A surface rich in serine and proline poses an awkward chemical problem: its side chains are short, offering little to bury and no charge to pair with. The site here, on the bacterial UPF0235 protein DRG58_00205, is such a surface, built from loops and neighbouring bits of strand and helix. The binder is a nanobody. Every structure described, and every gain, loss or tie, is a computational estimate rather than a measurement.

Target sequence: MSFFQPSPTGYLLKLKIVPGASQTQVAEVYGDQLKIRVAAPPQRGAANEALLAFLAQRLGISKSGLRLKSGGRDRAKVVEVLDSSPELAARLQALAPKDGK

Starting nanobody: DVQLVESGGGSVQAGGSLRLSCAASGKLDANYPYGWFRQAPGKEREGVAAGWEIFNIEYYADSVKGRFTVSLDNAENTVYLQMNSLKPEDTALYYCAANNNPYGGLMRPSAYNYWGQGTQVTVSS

Predicted starting complex, target first:
């Protein structure tokens, strides 16, 4: 089950946000979603901003190459990645944690 | 190296149908995307339809959705574009495109590294 898929313009990432973390990090793959623990203040939009910054850093792309497609206030989110390079697919796969299995 | 050869183009009246074929001379890997693009004179090449078998995904331009169907025949190493209810606006040179790398952005020409020479479709009113 993959948490990302190709789109007309790049890739779509299916995410589940777990609030209340001390640091933003990937937790696990659950079904077709990547669970990400997010550390952000309770202010509106702060969690989304922290999420996009985290993804940009992990994927090695500009934050402008990421767009929240859905789930603005929901924990289930879809983020569009506008970069479509072959290296991006490998970086997307590498977001999933290796937990010994 | 993969070479792509389109066929099935021609002239048709509005409302008619055509089926384009794209035969590959080398092996098309079902793990990689394939697509159809078109270019009218004075316009940029635009994505028409694209598929990627391992993701079970097909995308269509809004202007052709519901009228066109893309498919891959793995046994015949051939990509098809079924075009129904054709309109004069569909007049263009149609290109088949394929890849041997996992590029996203299926409706972007820059995502593909193998291209055919094109087949002309002309739709008269």

Residues are numbered sequentially along each chain, with no antibody numbering scheme. All swaps are in the binder, and each candidate is compared with the parent sequence, the best design up to that point. The starting nanobody has no reliably modelled position on the target.

Q: The first candidate swaps F to P at position 55 in CDR2, with G to L at position 104 and L to I at position 106 in CDR3. None has known contacts. What is your call: keep, cut, or indifferent?

A: Cut; predicted binding worsens. The candidate also lacks a dependable pose, so contacts cannot explain the decline.

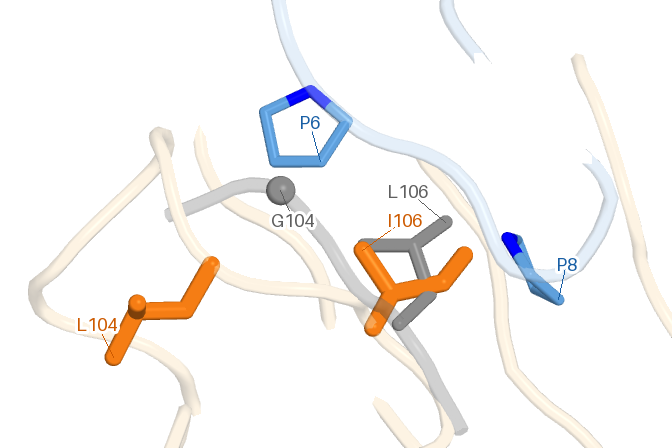
An overlay shows the swaps to L104 and I106 near target P6 and P8, with old side chains gray, new ones orange and the target blue. Only one of the repeated predictions is pictured each time, with dashes for its possible hydrogen bonds; a bond that most other predictions lack is treated as absent in the text.

Q: Is predicted binding preserved, improved, or reduced following F to L at position 55, G to T at position 104 and M to S at position 107, none with an established target partner?

A: Reduced. The pose remains uncertain, no single swap can be blamed, and the starting design stays the parent.

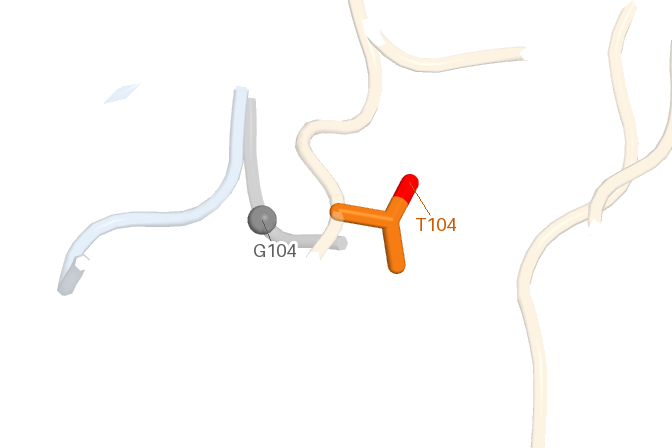
An overlay shows G to T at position 104, with no target residue close enough to draw.

Q: What would you expect from I to L at position 54, Y to R at position 103 and R to L at position 108, again with no contacts to go on?

A: Expect stronger binding, probably; all three swaps carry forward. A credible pose emerges, with R103 against the target's P86 and L108 against its T9, while L54 finds no consistent partner. Arginine's long stem may suit the proline ring, but the credit belongs to the group.

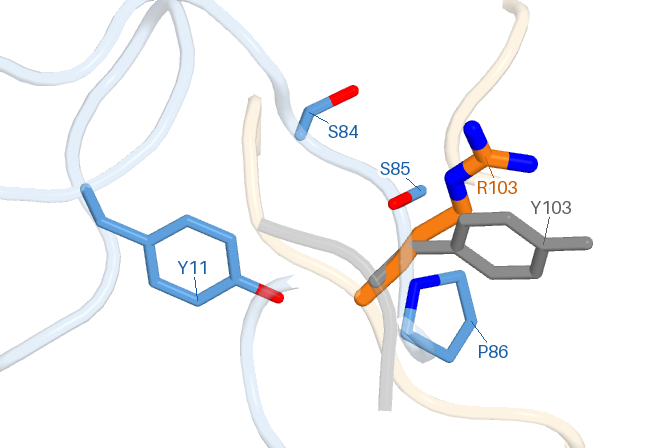
Y to R at position 103 is shown with target Y11, S84, S85 and P86.

Q: Binder F55 now rests on the target's Q5 and P6, and R103 on its P86. Binder L106 lies against target P6 and makes backbone-to-backbone hydrogen bonds with S7 and P8. How would you characterise the impact on the bound state of F to D at position 55, R to E at position 103 and L to I at position 106?

A: The modelled bound state is greatly destabilised, and the pose becomes unreliable. Short acidic side chains are plausibly poor partners for proline rings, though the isoleucine could also contribute.

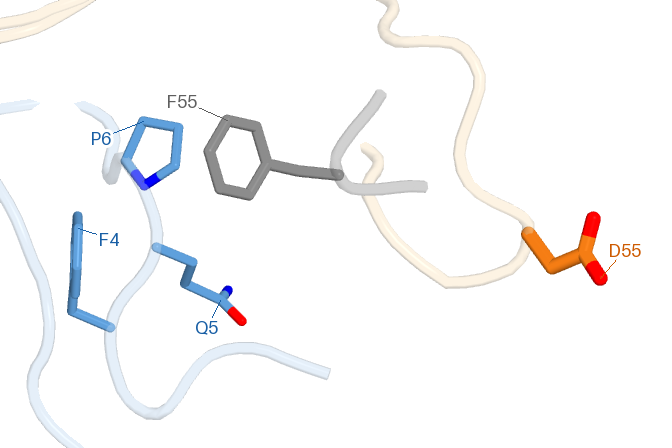
An overlay shows F to D at position 55 beside target F4, Q5 and P6.

Q: Binder Y59 hydrogen-bonds to the backbone of target P6 and leans on S7 and P8, while binder R103 meets target P86. Would a candidate with Y to Q at position 59 and R to W at position 103 be preferred over the parent sequence?

A: No, the parent is predicted to bind far better. The candidate has no settled placement. Glutamine gives up the flat ring, and tryptophan may be too rigid and bulky for its spot; either could be responsible.

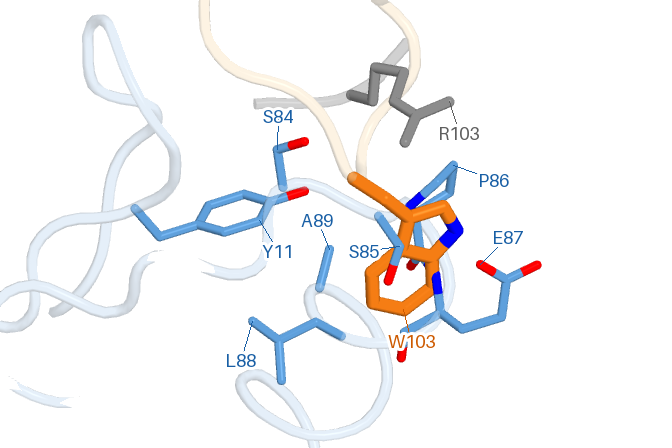
An overlay shows R to W at position 103 among target Y11 and S84 through A89.

Q: Binder G104 hydrogen-bonds through its backbone to target Y11 and S84, G105 to target S7 and G10, and L106 to target S7 and P8. With G to R at position 104, G to V at position 105 and L to V at position 106, is the candidate a stronger binder?

A: No, it is predicted to be much weaker, with no trustworthy pose. Glycine lets two backbones approach closely, so added side chains probably obstruct this pairing.

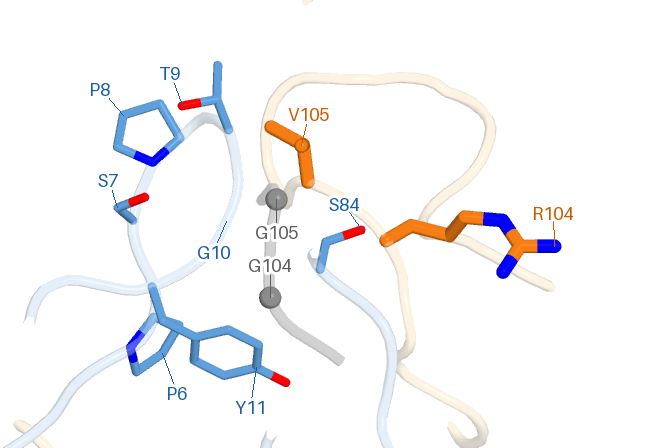
An overlay shows the swaps to R104 and V105 with target P6 through Y11 and S84.

Q: Binder N101 only grazes the target's P86. Give me a call on N to G at position 101: keep, cut, or indifferent?

A: Indifferent; predicted binding is about flat, so the parent stays. G101 has no lasting contact, while neighbouring P102 settles against target A89. The asparagine apparently contributes little.

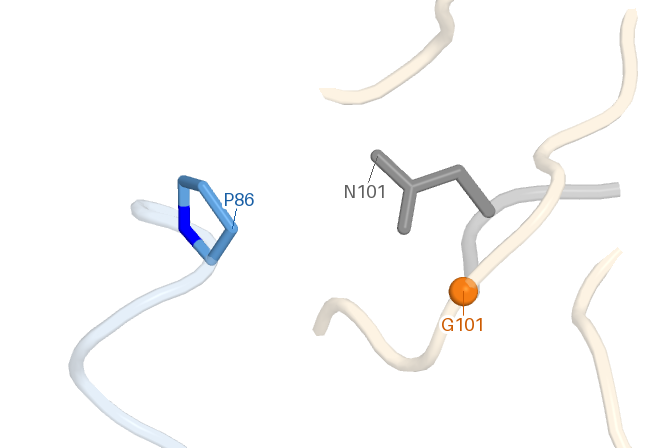
N to G at position 101 is shown near target P86.

Q: Is predicted binding preserved, improved, or reduced when N to G at position 101 joins G to Y at position 105 and L to P at position 106, where the binder's backbone pairs with target S7, P8 and G10?

A: Sharply reduced, and the pose is no longer credible. Since G101 alone is neutral, suspicion falls on the others. Tyrosine adds bulk, and proline lacks the backbone NH that can donate a hydrogen bond.

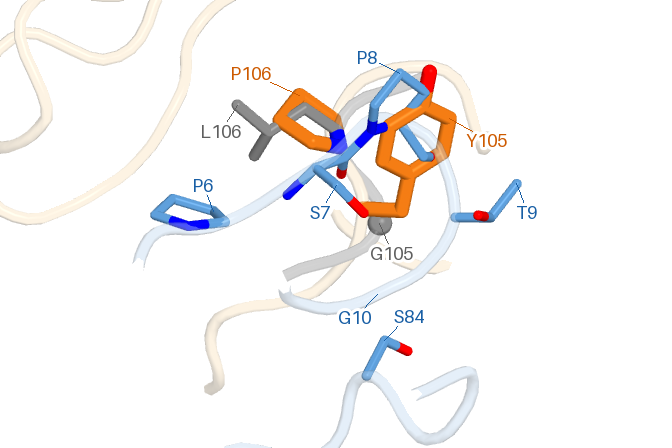
An overlay shows the swaps to Y105 and P106 with target P6 through G10 and S84.

Q: Binder G104 bonds to target Y11 and S84, L106 lies along target P6 to P8, and L108 touches target T9. What would you expect from G to D at position 104, L to I at position 106 and L to Y at position 108?

A: Expect much weaker binding, likely. The candidate cannot be placed with confidence. Crowding of the paired backbones is again plausible, although the swaps cannot be separated.

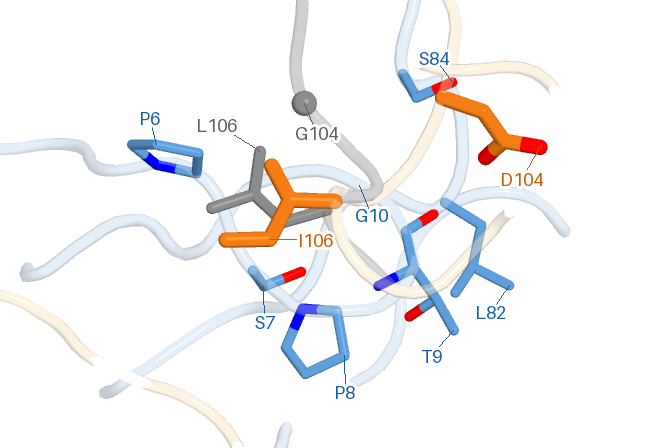
An overlay shows the swaps to D104 and I106 with target P6 through G10, L82 and S84.

Q: Binder I57 sits against target P6, and binder M107 both rests on target P8 and bonds to its backbone. How would you characterise the impact of I to V at position 57 together with M to F at position 107?

A: The modelled bound state is stabilised, and both swaps are kept. F107 retains the hold on P8, while V57 just brushes target Q5 and P6. Binder F55 gains contact with target F4, and binder Y59 with P6. An aromatic face may suit P8, or the smaller valine may let its neighbours close in.

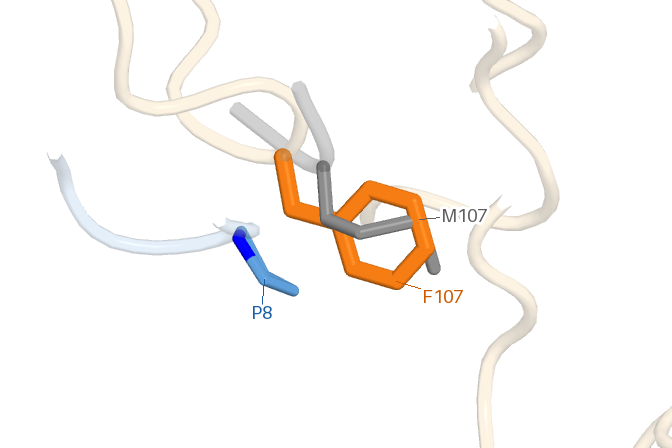
M to F at position 107 is shown beside target P8.

Q: Binder W52, in CDR2, presses against target P6. Would W to S at position 52 be preferred over the parent sequence?

A: Yes, it is predicted to bind better and becomes the new parent. Serine hardly reaches P6, so the contacts do not explain the gain. Perhaps removing the large ring relieves crowding.

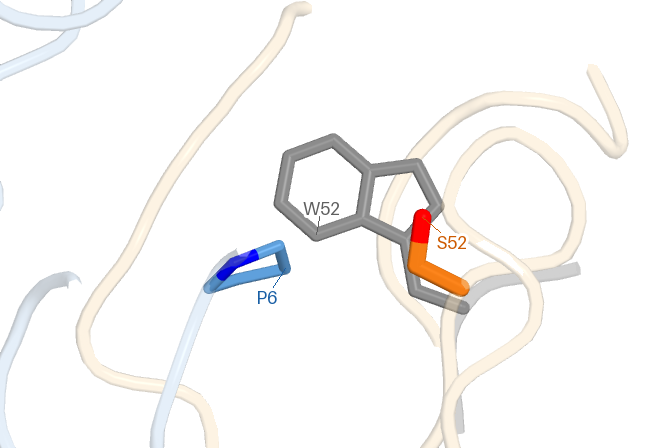
W to S at position 52 is shown near target P6.

Q: Binder L106 nestles against target P6 and S7, with its backbone bonded to S7 and P8. Does L to M at position 106 give a stronger binder?

A: No, the prediction is far weaker, and this lone swap costs the design its reliable pose. Methionine is also hydrophobic, so leucine's particular branched shape seems to matter. That fits the earlier candidates with isoleucine, valine or proline here, although those carry other swaps.

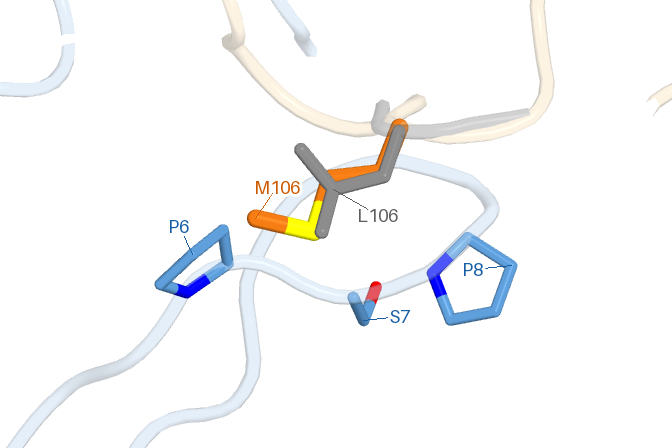
An overlay shows L to M at position 106 with target P6, S7 and P8.

Q: Binder Y59 hydrogen-bonds to target Q5 and P6 and covers P6 to P8. Binder P102 skims target Y11, P86 and A89, and G105 pairs with target S7 and G10. Keep, cut, or indifferent on Y to W at position 59, P to L at position 102 and G to D at position 105?

A: Cut; predicted binding worsens, and the pose shifts. W59 now meets target S7, P8 and L12, L102 meets Q5 and P6, and D105 meets P8. Binder N31 gains a backbone hydrogen bond to target Q5, and binder P33 reaches Q5 and P6. However, binder F55 leaves P6, and positions 59, 105, 106 and 107 lose hydrogen bonds. The new contacts apparently cannot replace that network.

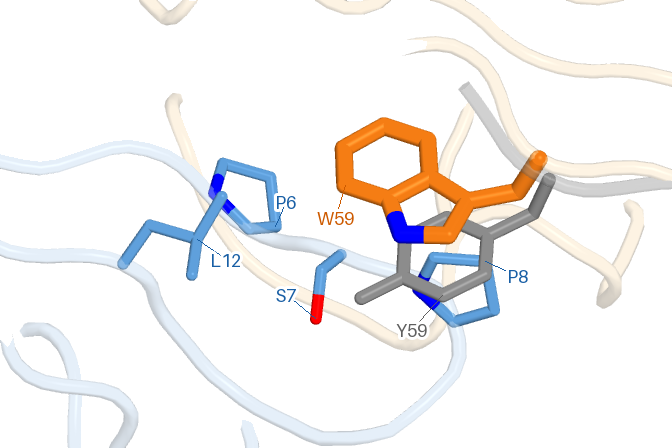
An overlay shows Y to W at position 59 with target P6, S7, P8 and L12.

Q: Binder P102 lightly touches target Y11, P86 and A89, while binder N113 has no regular partner. Is predicted binding preserved, improved, or reduced following P to I at position 102 and N to S at position 113?

A: Improved, and both swaps carry forward. I102 grazes target Y11, A89 and Q93, S113 stays unengaged, and binder F55 gains target S2. Freeing the loop from proline may help it settle, but neither swap is tested alone.

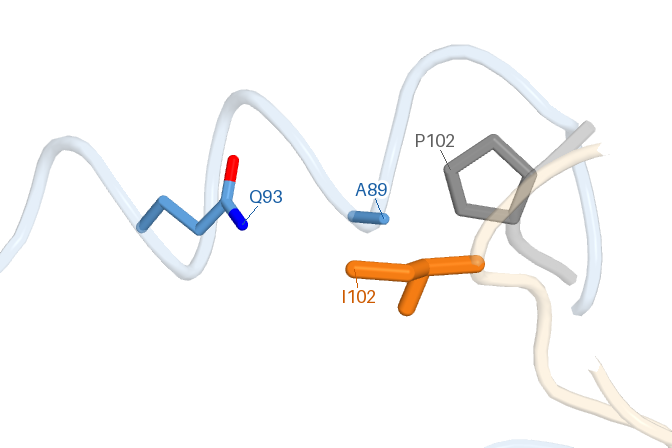
P to I at position 102 is shown near target A89 and Q93.

Q: Binder Y59 bonds to target Q5 and P6 and lies over S7 and P8, while binder F107 flanks P8. What would you expect from Y to S at position 59 with F to G at position 107?

A: Expect far weaker binding, likely. S59 loses the hydrogen bonds and scarcely reaches P8, while G107 keeps only the backbone bond. Backbone pairing seems insufficient without side chains to enclose this proline.

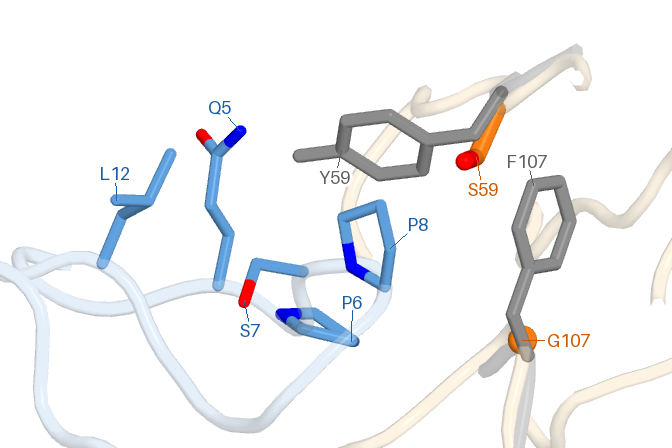
The swaps to S59 and G107 are shown with target Q5 through P8 and L12.

Q: Binder F55 spans the target's S2, F4, Q5 and P6. How would you characterise the impact of F to L at position 55?

A: The modelled bound state is strongly destabilised. Leucine retains only P6, suggesting that a broad aromatic ring is needed to cover this stretch.

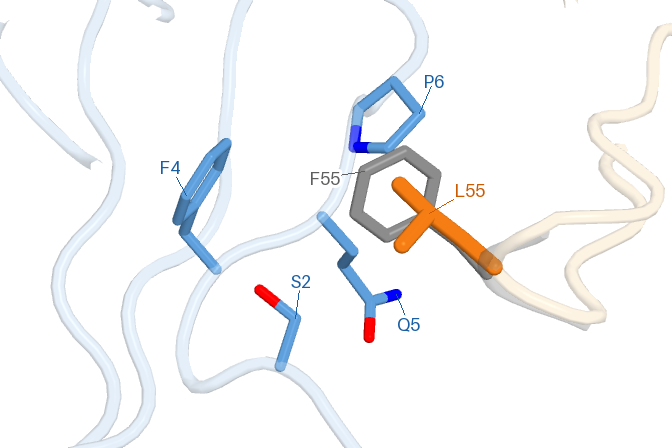
F to L at position 55 is shown with target S2, F4, Q5 and P6.

Q: Binder I102 makes glancing contact with target Y11, A89 and Q93. Would I to H at position 102 be preferred over the parent sequence?

A: No, the parent is predicted to bind better. Histidine keeps just a faint touch on Y11. Its polar ring probably suits the methyl group of A89 less well than isoleucine does.

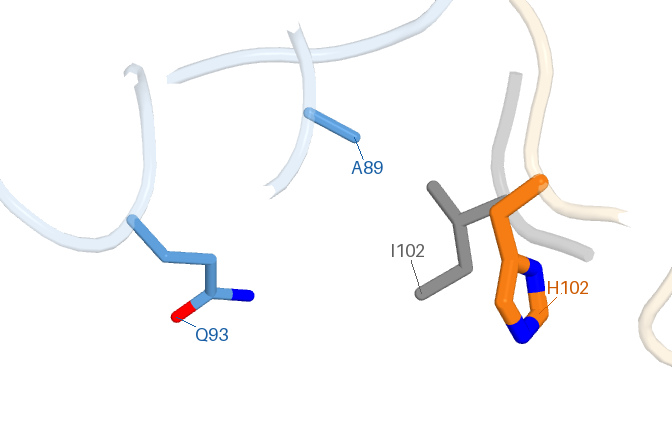
I to H at position 102 is shown near target A89 and Q93.

Q: Binder P33, in CDR1, has no persistent contact with the target. Does P to S at position 33 give a stronger binder?

A: Yes, stronger by prediction, and the swap is kept. Serine makes no steady contact either, so any benefit is presumably indirect, perhaps through loop shape.

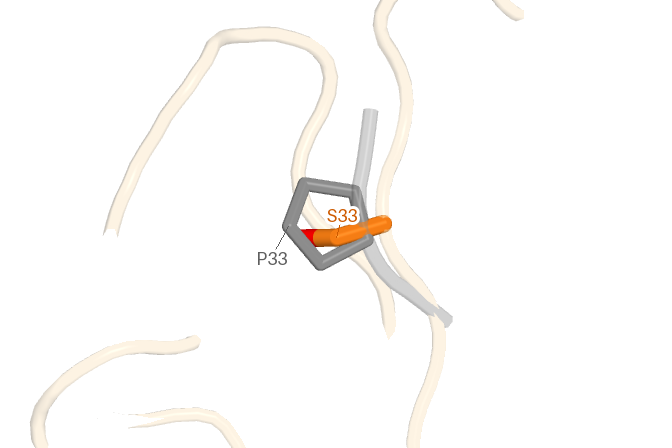
P to S at position 33 is shown, with no target residue close enough to draw.

That candidate is the best design overall, with a confidently modelled interface and far better predicted binding than the start. It carries S33, S52, L54, V57, I102, R103, F107, L108 and S113.

Final nanobody: DVQLVESGGGSVQAGGSLRLSCAASGKLDANYSYGWFRQAPGKEREGVAAGSELFNVEYYADSVKGRFTVSLDNAENTVYLQMNSLKPEDTALYYCAANNNIRGGLFLPSAYSYWGQGTQVTVSS

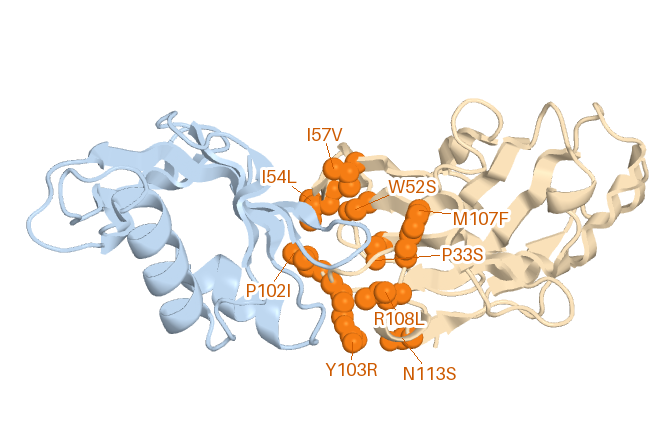
The whole complex shows the target in pale blue and the binder in pale orange, with side chains that differ from the start as orange spheres.

For this target, the predictions favor a CDR3 that pairs backbone to backbone with the target's S7 to G10 loop. That means glycine at binder positions 104 and 105, leucine at 106 against target P6 and S7, and a substantial hydrophobic side chain such as phenylalanine at 107 against P8. In CDR2, they favor phenylalanine at 55 across target S2 and F4 to P6, valine at 57 beside Q5, and tyrosine at 59, which supplies both a ring and hydrogen bonds. Binder R103, which in the final model rests on target P86 and bonds to the backbone of S84, and I102, against target A89, complete the interface.

The predictions argue against replacing L106 or F55 even with similar hydrophobic residues, and against histidine at 102, tryptophan at 52 or proline at 33. On the less direct evidence of combined swaps, they also disfavor adding side chains at 104 or 105, placing acids at 55 and 103, and stripping the rings from 59 and 107.